A Helical Minibinder Against Immunity Protein 22

The surface that this minibinder covers on Immunity protein 22, from Micromonosporaceae, is made largely of loops. One presents isoleucine, histidine and proline side chains near a tryptophan and a short helical stretch. Another part of the site, around the amino terminus, is rich in charged residues. All structures and outcomes described here are computed predictions, and none has been tested by experiment.

The target sequence is: MRYQIHFEGELPADALRRFLHQEYGVASEAVYVGRIEDRAVDDPRPVAMLTPPDEDEGFGWILTGDTALADATGQGERDLAVTLARTFGVRALVDDGSIHPDRWLLVSTDGSSGRVLTDEDAAADGDLRIVHALEPISGEPQLAVVPPPEWTRDW

The starting binder, of 92 residues, is: MDVYEAVREFREKIDDHAEQKEFFMDLLSKVEEQGDEELEEAVLDFIYEVLDNIEDIDATAKRFLELLIRRLPILSEEEADRLYDRLERKYR

Co-folded model of the target and the binder:
Amino acid sequence: MRYQIHFEGELPADALRRFLHQEYGVASEAVYVGRIEDRAVDDPRPVAMLTPPDEDEGFGWILTGDTALADATGQGERDLAVTLARTFGVRALVDDGSIHPDRWLLVSTDGSSGRVLTDEDAAADGDLRIVHALEPISGEPQLAVVPPPEWTRDW
Amino acid sequence: MDVYEAVREFREKIDDHAEQKEFFMDLLSKVEEQGDEELEEAVLDFIYEVLDNIEDIDATAKRFLELLIRRLPILSEEEADRLYDRLERKYR
């Protein structure tokens, strides 16, 4: 199972470690904070990895994980994103299951969610910038909703 | 799918977002629609050839490769995780 959750703001490392430990029993040393290339190749695989952005990129704080994180939390990627977005008061973007590279599921700070479109040009630079929602999201009343054209509905 | 030709086509299109998008969206659509193990194996070979032979890609191409990895049922979770790790280590 794959986790790749893009957070709009910092998840403080010590708070994340405490939360995962208290709620799910994840050992603090099993949570790596940093970039994967800085991790020693022979280190034990972390349960979760929190990677800071290189620059002030939108949704640049990335939590990654795999089966070990699924086993520890009992939650899929979307459900864990909801839990963490609520707990830390930050918005998140996760894969929405589409083939379109600029379509994401936005998770608001209240845990509501919906599909959004991100800016193609910004995304090429690794910067996820929400252009508009594709459907109403209750936690995002100020986010403009522009449904996709009927001919691109399956995107 | 001819893997060599796919890698060559990708190299030609890597700097043009519209061409890159068309290339990958076509490939993703075929993988989703066909359920063809031979196609899935060829796509996996394509991903490895990119990782072996293409020194740098932009974030959009990286996203497309991640989308392909998510959609290859022939990959075990452990194999997919190793591909994601390799992708992250090689491309920023």
């Amino acid at each position: 199972m794959r986790y790749q959750i893009h957070f709009e703001g910092e998840l403080p490392a010590d708070a994340l470690r405490r939360f995962l430990h208290q709620e799910y029993g994840v050992a603090s040393e099993a949570v790596y904070v940093g970039r994967i290339e800085d991790r020693a190749v022979d280190d034990p695989r972390p349960v979760a990895m929190l990677t800071p952005p290189d620059e002030d990129e939108g949704f640049g704080w990335i939590l990654t994980g795999d089966t070990a994180l699924a086993d520890a939390t009992g939650q899929g990627e979307r459900d864990l994103a909801v839990t963490l977005a609520r707990t830390f008061g930050v918005r998140a973007l996760v894969d929405d299951g589409s083939i379109h590279p600029d379509r994401w599921l936005l998770v608001s700070t209240d845990g509501s969610s919906g599909r959004v479109l991100t800016d193609e040009d910004a995304a090429a630079d690794g910067d996820l910038r929400i252009v508009h929602a594709l459907e109403p999201i209750s936690g995002e009343p100020q986010l403009a909703v522009v449904p996709p054209p009927e001919w691109t509905r399956d995107w | 799918m001819d893997v060599y030709e796919a890698v060559r086509e990708f190299r030609e299109k890597i700097d043009d977002h519209a061409e890159q998008k068309e290339f990958f969206m076509d490939l993703l659509s075929k993988v989703e629609e066909q359920g063809d193990e031979e196609l899935e194996e060829a796509v996996l070979d394509f991903i490895y050839e990119v990782l072996d032979n293409i020194e740098d890609i932009d974030a959009t191409a990286k996203r497309f490769l991640e989308l392909l990895i998510r959609r290859l049922p022939i990959l075990s979770e452990e194999e997919a995780d190793r591909l994601y790790d390799r992708l992250e280590r090689k491309y920023r």

Each mutant is made from the best design so far, called the incumbent, and compared with it.

After the changes of glutamate 19 to alanine and glutamate 88 to aspartate, the binder is predicted to bind more tightly. Position 19, in helix 2, has no steady target contact in either form. In helix 5, the shorter Asp88 still rests against target Ile36 and adds a salt bridge to target Arg2. Binder Glu66 also pairs with that arginine, and binder Arg63 gains hydrogen bonds to the target backbone, although binder Asp81 and Asp85 lose contacts. Neither change can be credited alone, and both are carried forward.

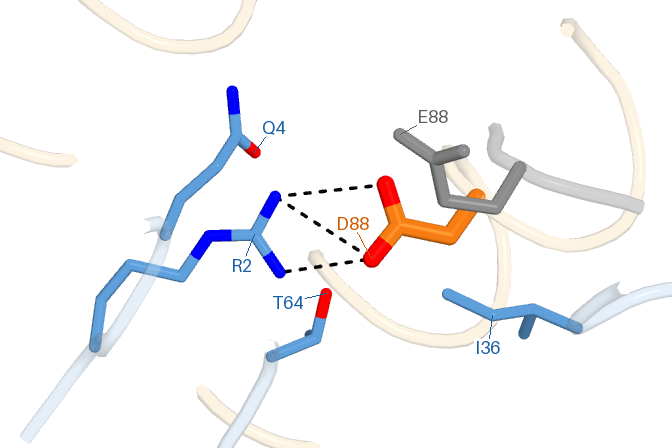
Glutamate 88 to aspartate near target Arg2 and Ile36, with the old side chain gray, the new one orange and target residues blue. These views use one predicted model apiece and draw its polar contacts as dashes; only those that persist from model to model count as bonds in the text.

The leucine 28 to lysine mutant is expected to bind far less tightly than the incumbent. This helix 2 position still lies against target Ile99, but the binder shifts, and its Arg63 loses a salt bridge to target Asp95. A charged amine is probably a poor replacement for leucine beside a hydrophobic partner.

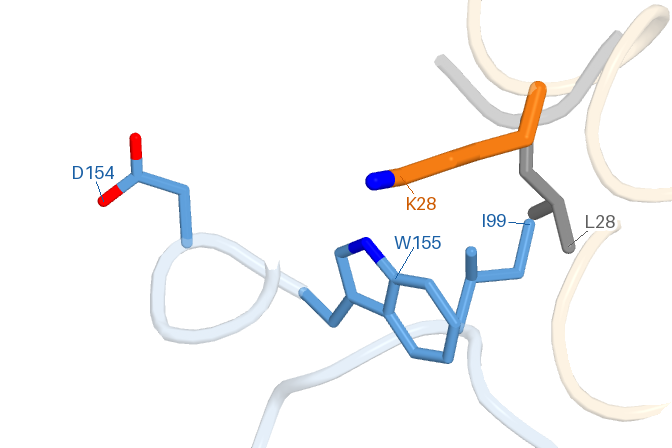
Leucine 28 to lysine, with target Ile99, Asp154 and Trp155.

In this binder, changing arginine 63 to tryptophan sharply reduces predicted binding. From helix 4, the arginine pairs with target Asp95, lies against target Pro101 and Trp104, and hydrogen bonds to the nearby backbone. The mutant cannot be placed reliably on the target, so its contacts are unknown. Tryptophan offers packing surface, but presumably cannot replace the charge and flexible reach of arginine.

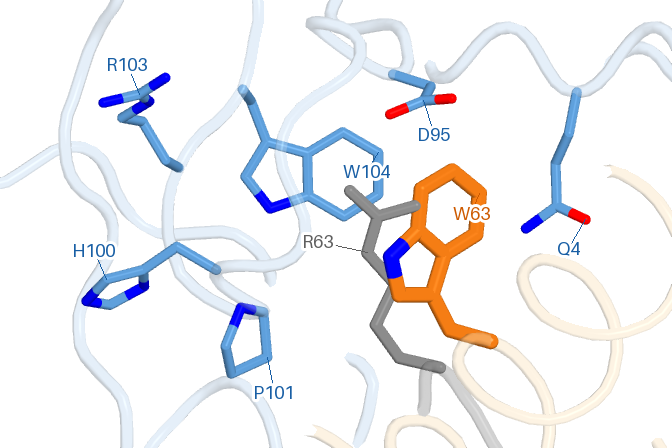
Arginine 63 to tryptophan, with target Asp95, Pro101, Arg103 and Trp104.

The computed outcome of changing aspartate 81 to asparagine is an improvement in binding. The aspartate, in helix 5, sits close to the like charge of target Asp66. The neutral amide instead hydrogen bonds to that residue and rests against target Arg45, which also gains a salt bridge from binder Asp85. Relief of repulsion plausibly explains the gain, which comes despite the loss of the salt bridges to target Arg2. This mutant becomes the incumbent.

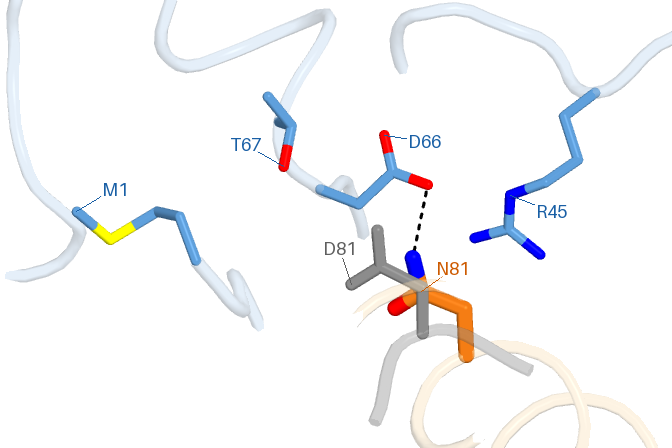
Aspartate 81 to asparagine, with target Arg45, Asp66 and Thr67.

If the change of aspartate 58 to serine is introduced, binding is predicted to stay about the same. Either side chain at this loop position only grazes target Ala124, and the change is not kept.

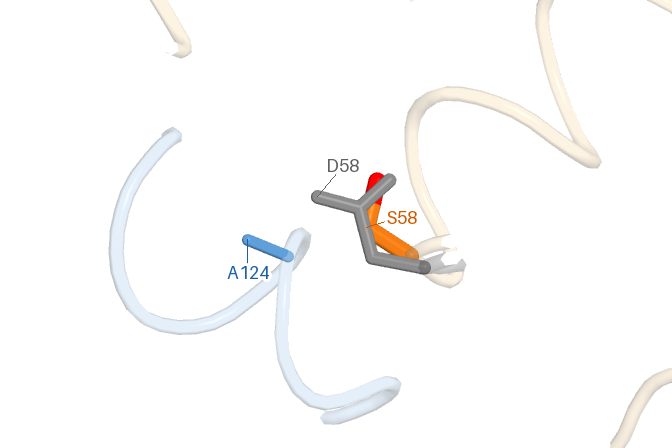
Aspartate 58 to serine, with target Ala124.

As for arginine 70 to serine together with arginine 71 to phenylalanine, the modelled binding is far looser. In helix 4 of the incumbent, Arg70 forms a salt bridge with target Glu77, while Arg71 hydrogen bonds to the backbone of target Gly97 and Ser98 and leans on target Ile99. Neither replacement holds a steady contact. Serine is probably too short, and the phenyl ring cannot donate hydrogen bonds, but their shares of the loss cannot be separated.

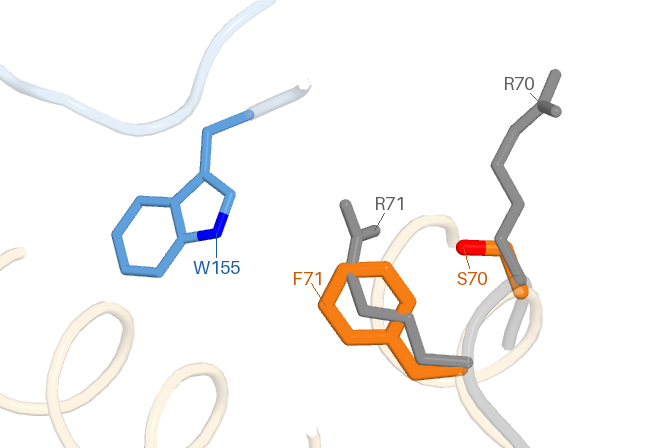
Arginine 70 to serine and arginine 71 to phenylalanine, with target Trp155 and the old binder laid onto the new pose.

After the changes of glutamate 32 to aspartate and alanine 59 to leucine, the binder is expected to bind more loosely. Position 32, in helix 2, remains at the fringe of target Ile99. In helix 4, Leu59 keeps the backbone hydrogen bond to target Ala124 and adds packing against target Asp125 and Gly126, while binder Lys21 loses its packing against target His100. Added contact thus need not mean a better design, though which change is responsible is unclear.

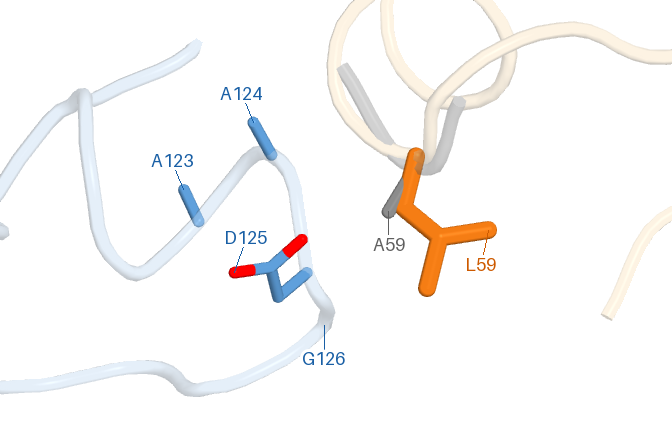
Alanine 59 to leucine, with target Ala123 through Gly126.

The mutant combining arginine 71 to glutamine with glutamate 77 to aspartate is predicted to bind less tightly than the incumbent. Gln71 gives up the hydrogen bonds to the target loop and only brushes target Ile99. In helix 5, Asp77 keeps a hydrogen bond to the backbone of target Met1 but loses the one to target Thr67. Binder Lys21 also lets go of target His100. Both replacements are shorter, so lost reach may matter at either position.

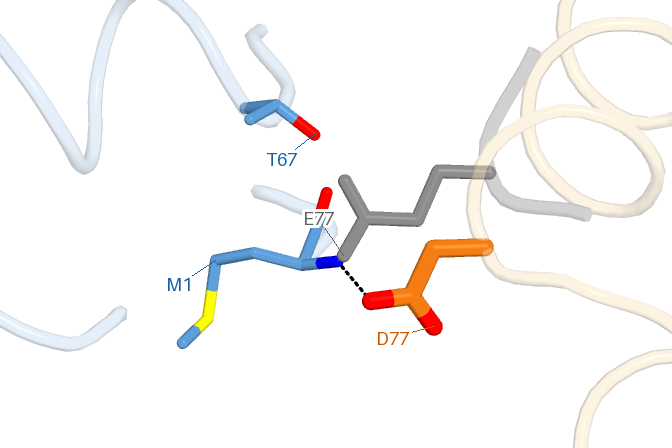
Glutamate 77 to aspartate, with target Met1 and Thr67.

In this binder, changing tyrosine 84 to phenylalanine does not appreciably alter predicted binding. Either ring, projecting from helix 5, lies against target Arg2, which suggests that the hydroxyl is dispensable. The incumbent keeps its tyrosine.

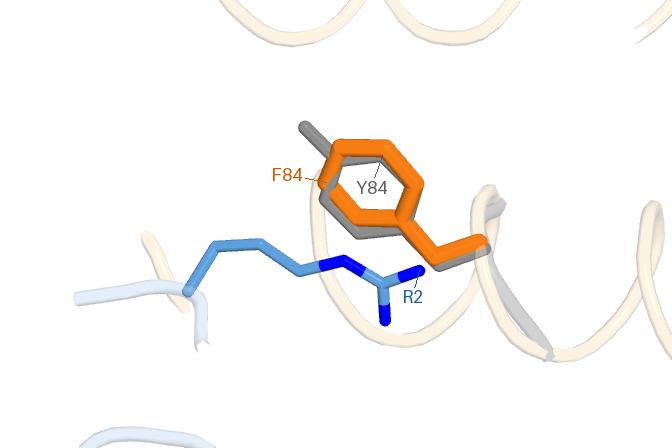
Tyrosine 84 to phenylalanine, with target Arg2.

The modelled outcome of changing isoleucine 14 to glutamine is essentially unaltered binding. This helix 1 position makes no lasting contact with the target in either form, and the incumbent stands.

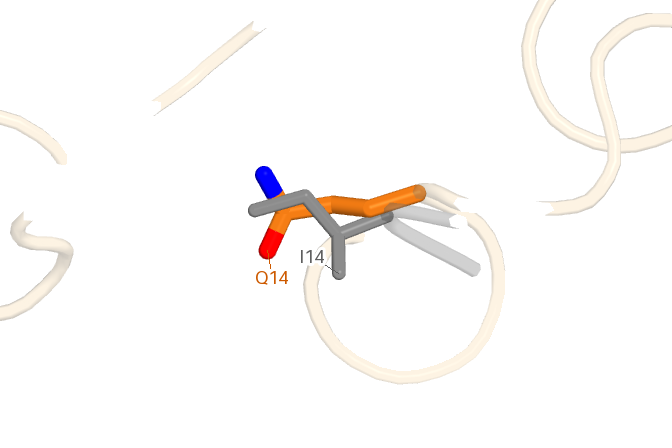
Isoleucine 14 to glutamine, with no target residue close enough to be drawn.

If phenylalanine 64 to tyrosine and glutamate 66 to leucine are introduced together, binding is expected to weaken. Both lie in helix 4. Tyr64 meets target Pro101 as the phenylalanine does, but Leu66 cannot make the glutamate's hydrogen bond to target Gln4, and binder Lys21 parts from target His100. The lost polar contacts may explain the result, although a cost from the added hydroxyl cannot be excluded.

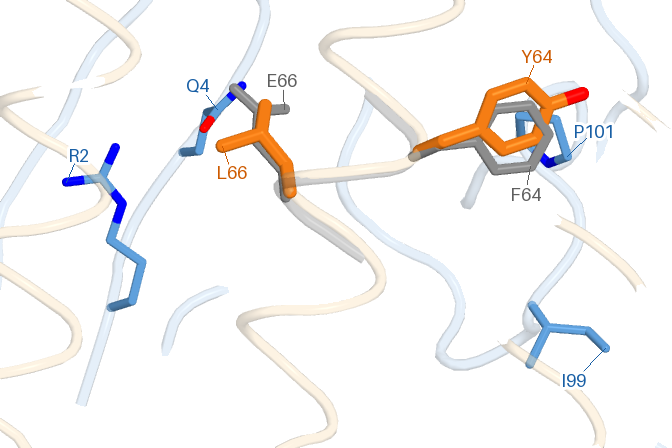
Phenylalanine 64 to tyrosine and glutamate 66 to leucine, with target Arg2, Gln4, Ile99 and Pro101.

As for serine 29 to alanine, the computed binding is much like the incumbent's. Both small side chains in helix 2 scarcely reach target Ile99, and the serine stays.

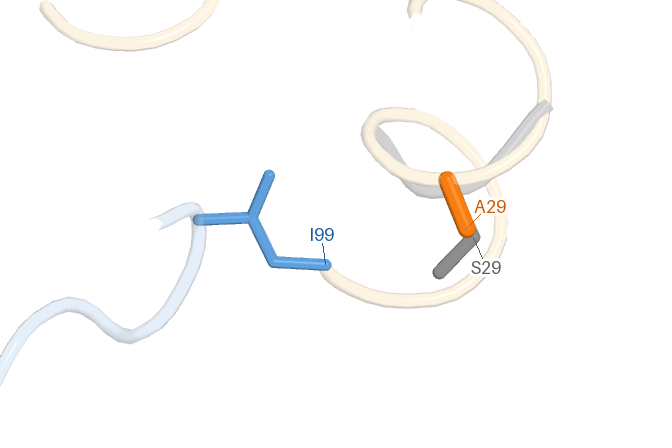
Serine 29 to alanine, with target Ile99.

After the change of glutamate 77 to glutamine, the binder is predicted to bind more loosely. Its hydrogen bonds to target Met1 and Thr67 give way to packing against target Arg2 and Thr64 through Asp66. The binder shifts, and its Lys21 loses hold of target His100 and Glu120. Since the two side chains are similar in size, the carboxylate itself appears to help position the binder.

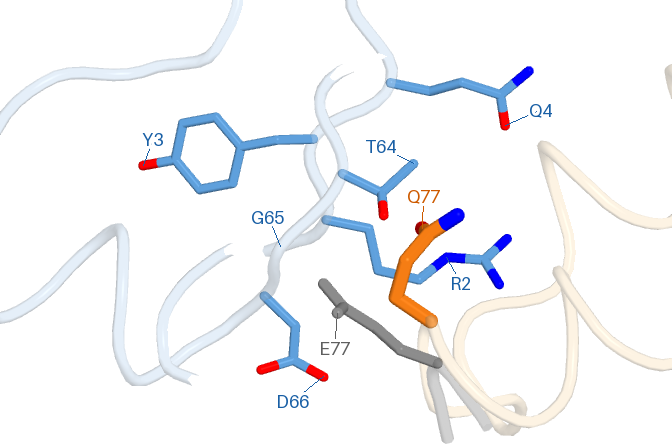
Glutamate 77 to glutamine, with target Arg2, Thr64, Gly65 and Asp66, and the old binder laid onto the new pose.

The mutant combining methionine 25 to aspartate with alanine 59 to isoleucine is expected to bind far less tightly than the incumbent. Met25, in helix 2, covers target Ile99 and His100. Asp25 keeps only the first of these, though it finds a salt bridge to target Arg153. Ile59 touches target Ala123 and Gly126, but both it and binder Thr60 lose their hydrogen bonds to the backbone of target Ala124. Charge beside a hydrophobic patch and crowding by a branched side chain could each contribute.

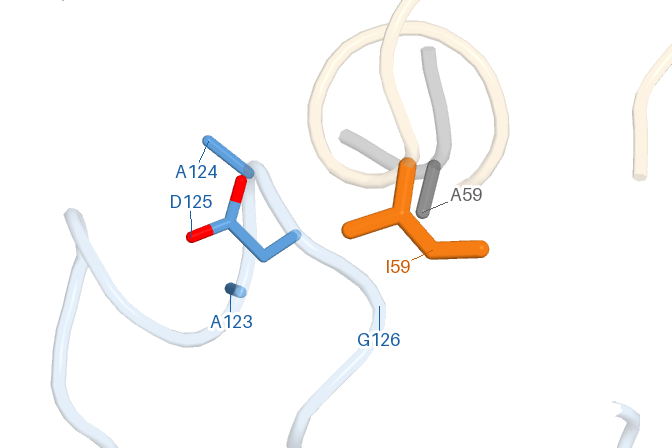
Alanine 59 to isoleucine, with target Ala123 through Gly126.

In this binder, changing arginine 71 to lysine reduces predicted binding. The lysine only skims target Gly97, without the arginine's backbone hydrogen bonds or its packing against target Ile99. Charge is preserved, so the position seems to need the broad guanidinium group with its several donors, a reading consistent with the glutamine and phenylalanine mutants.

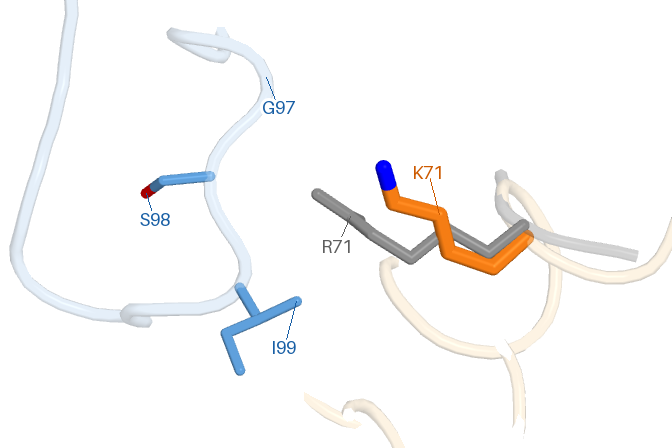
Arginine 71 to lysine, with target Gly97, Ser98 and Ile99.

The computed outcome of changing arginine 63 to valine and aspartate 85 to alanine is a large loss of binding. The changes remove the binder's salt-bridge partners for target Asp95 and Arg45, from helices 4 and 5 respectively, and no dependable arrangement of the complex emerges. The earlier tryptophan mutant suggests that losing Arg63 could suffice, while the effect of Ala85 alone is unknown.

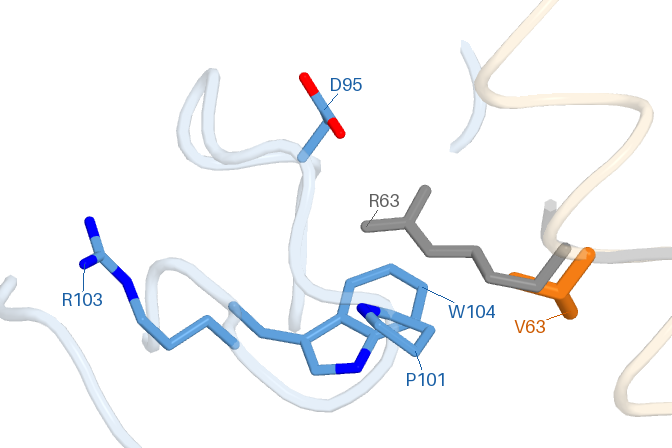
Arginine 63 to valine, laid onto the earlier design's pose, with target Asp95, Pro101, Arg103 and Trp104.

The best design overall carries glutamate 19 to alanine, aspartate 81 to asparagine and glutamate 88 to aspartate, and is predicted to bind far better than the starting binder.

Its sequence is: MDVYEAVREFREKIDDHAAQKEFFMDLLSKVEEQGDEELEEAVLDFIYEVLDNIEDIDATAKRFLELLIRRLPILSEEEANRLYDRLDRKYR

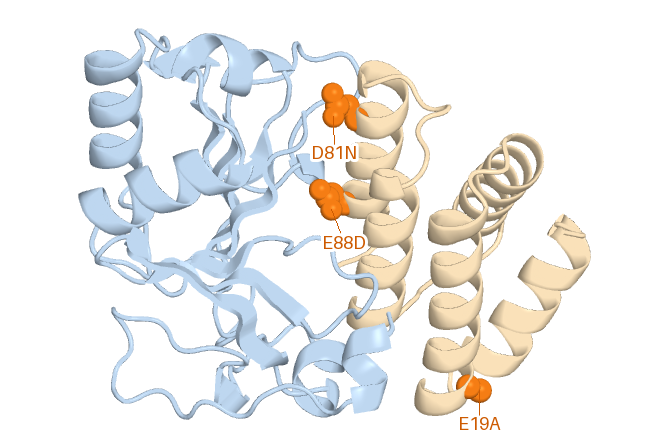
The whole final complex, with the target pale blue, the binder pale orange and the side chains that differ from the start as orange spheres.

Against this target, the predictions favor a binder that grips the stretch from target Asp95 to Trp104 with arginines at positions 63 and 71 and meets target Ile99 with a hydrophobic side chain at 28. On the weaker evidence of paired changes, they also favor methionine at 25, a small residue at 59, glutamate at 66 and arginine at 70. Along binder helix 5, they favor glutamate at 77 and a neutral hydrogen-bonding amide at 81, and accept either tyrosine or phenylalanine at 84. Aspartate at 88 is supported only in company with alanine at 19.

The peripheral binder positions 14, 29 and 58 tolerate the changes tried but gain nothing from them. The predictions disfavor a negative charge facing target Asp66, charged replacements for the hydrophobic residues over target Ile99, and even conservative substitutions that sacrifice the hydrogen bonds of binder Arg71 or Glu77 to the target backbone.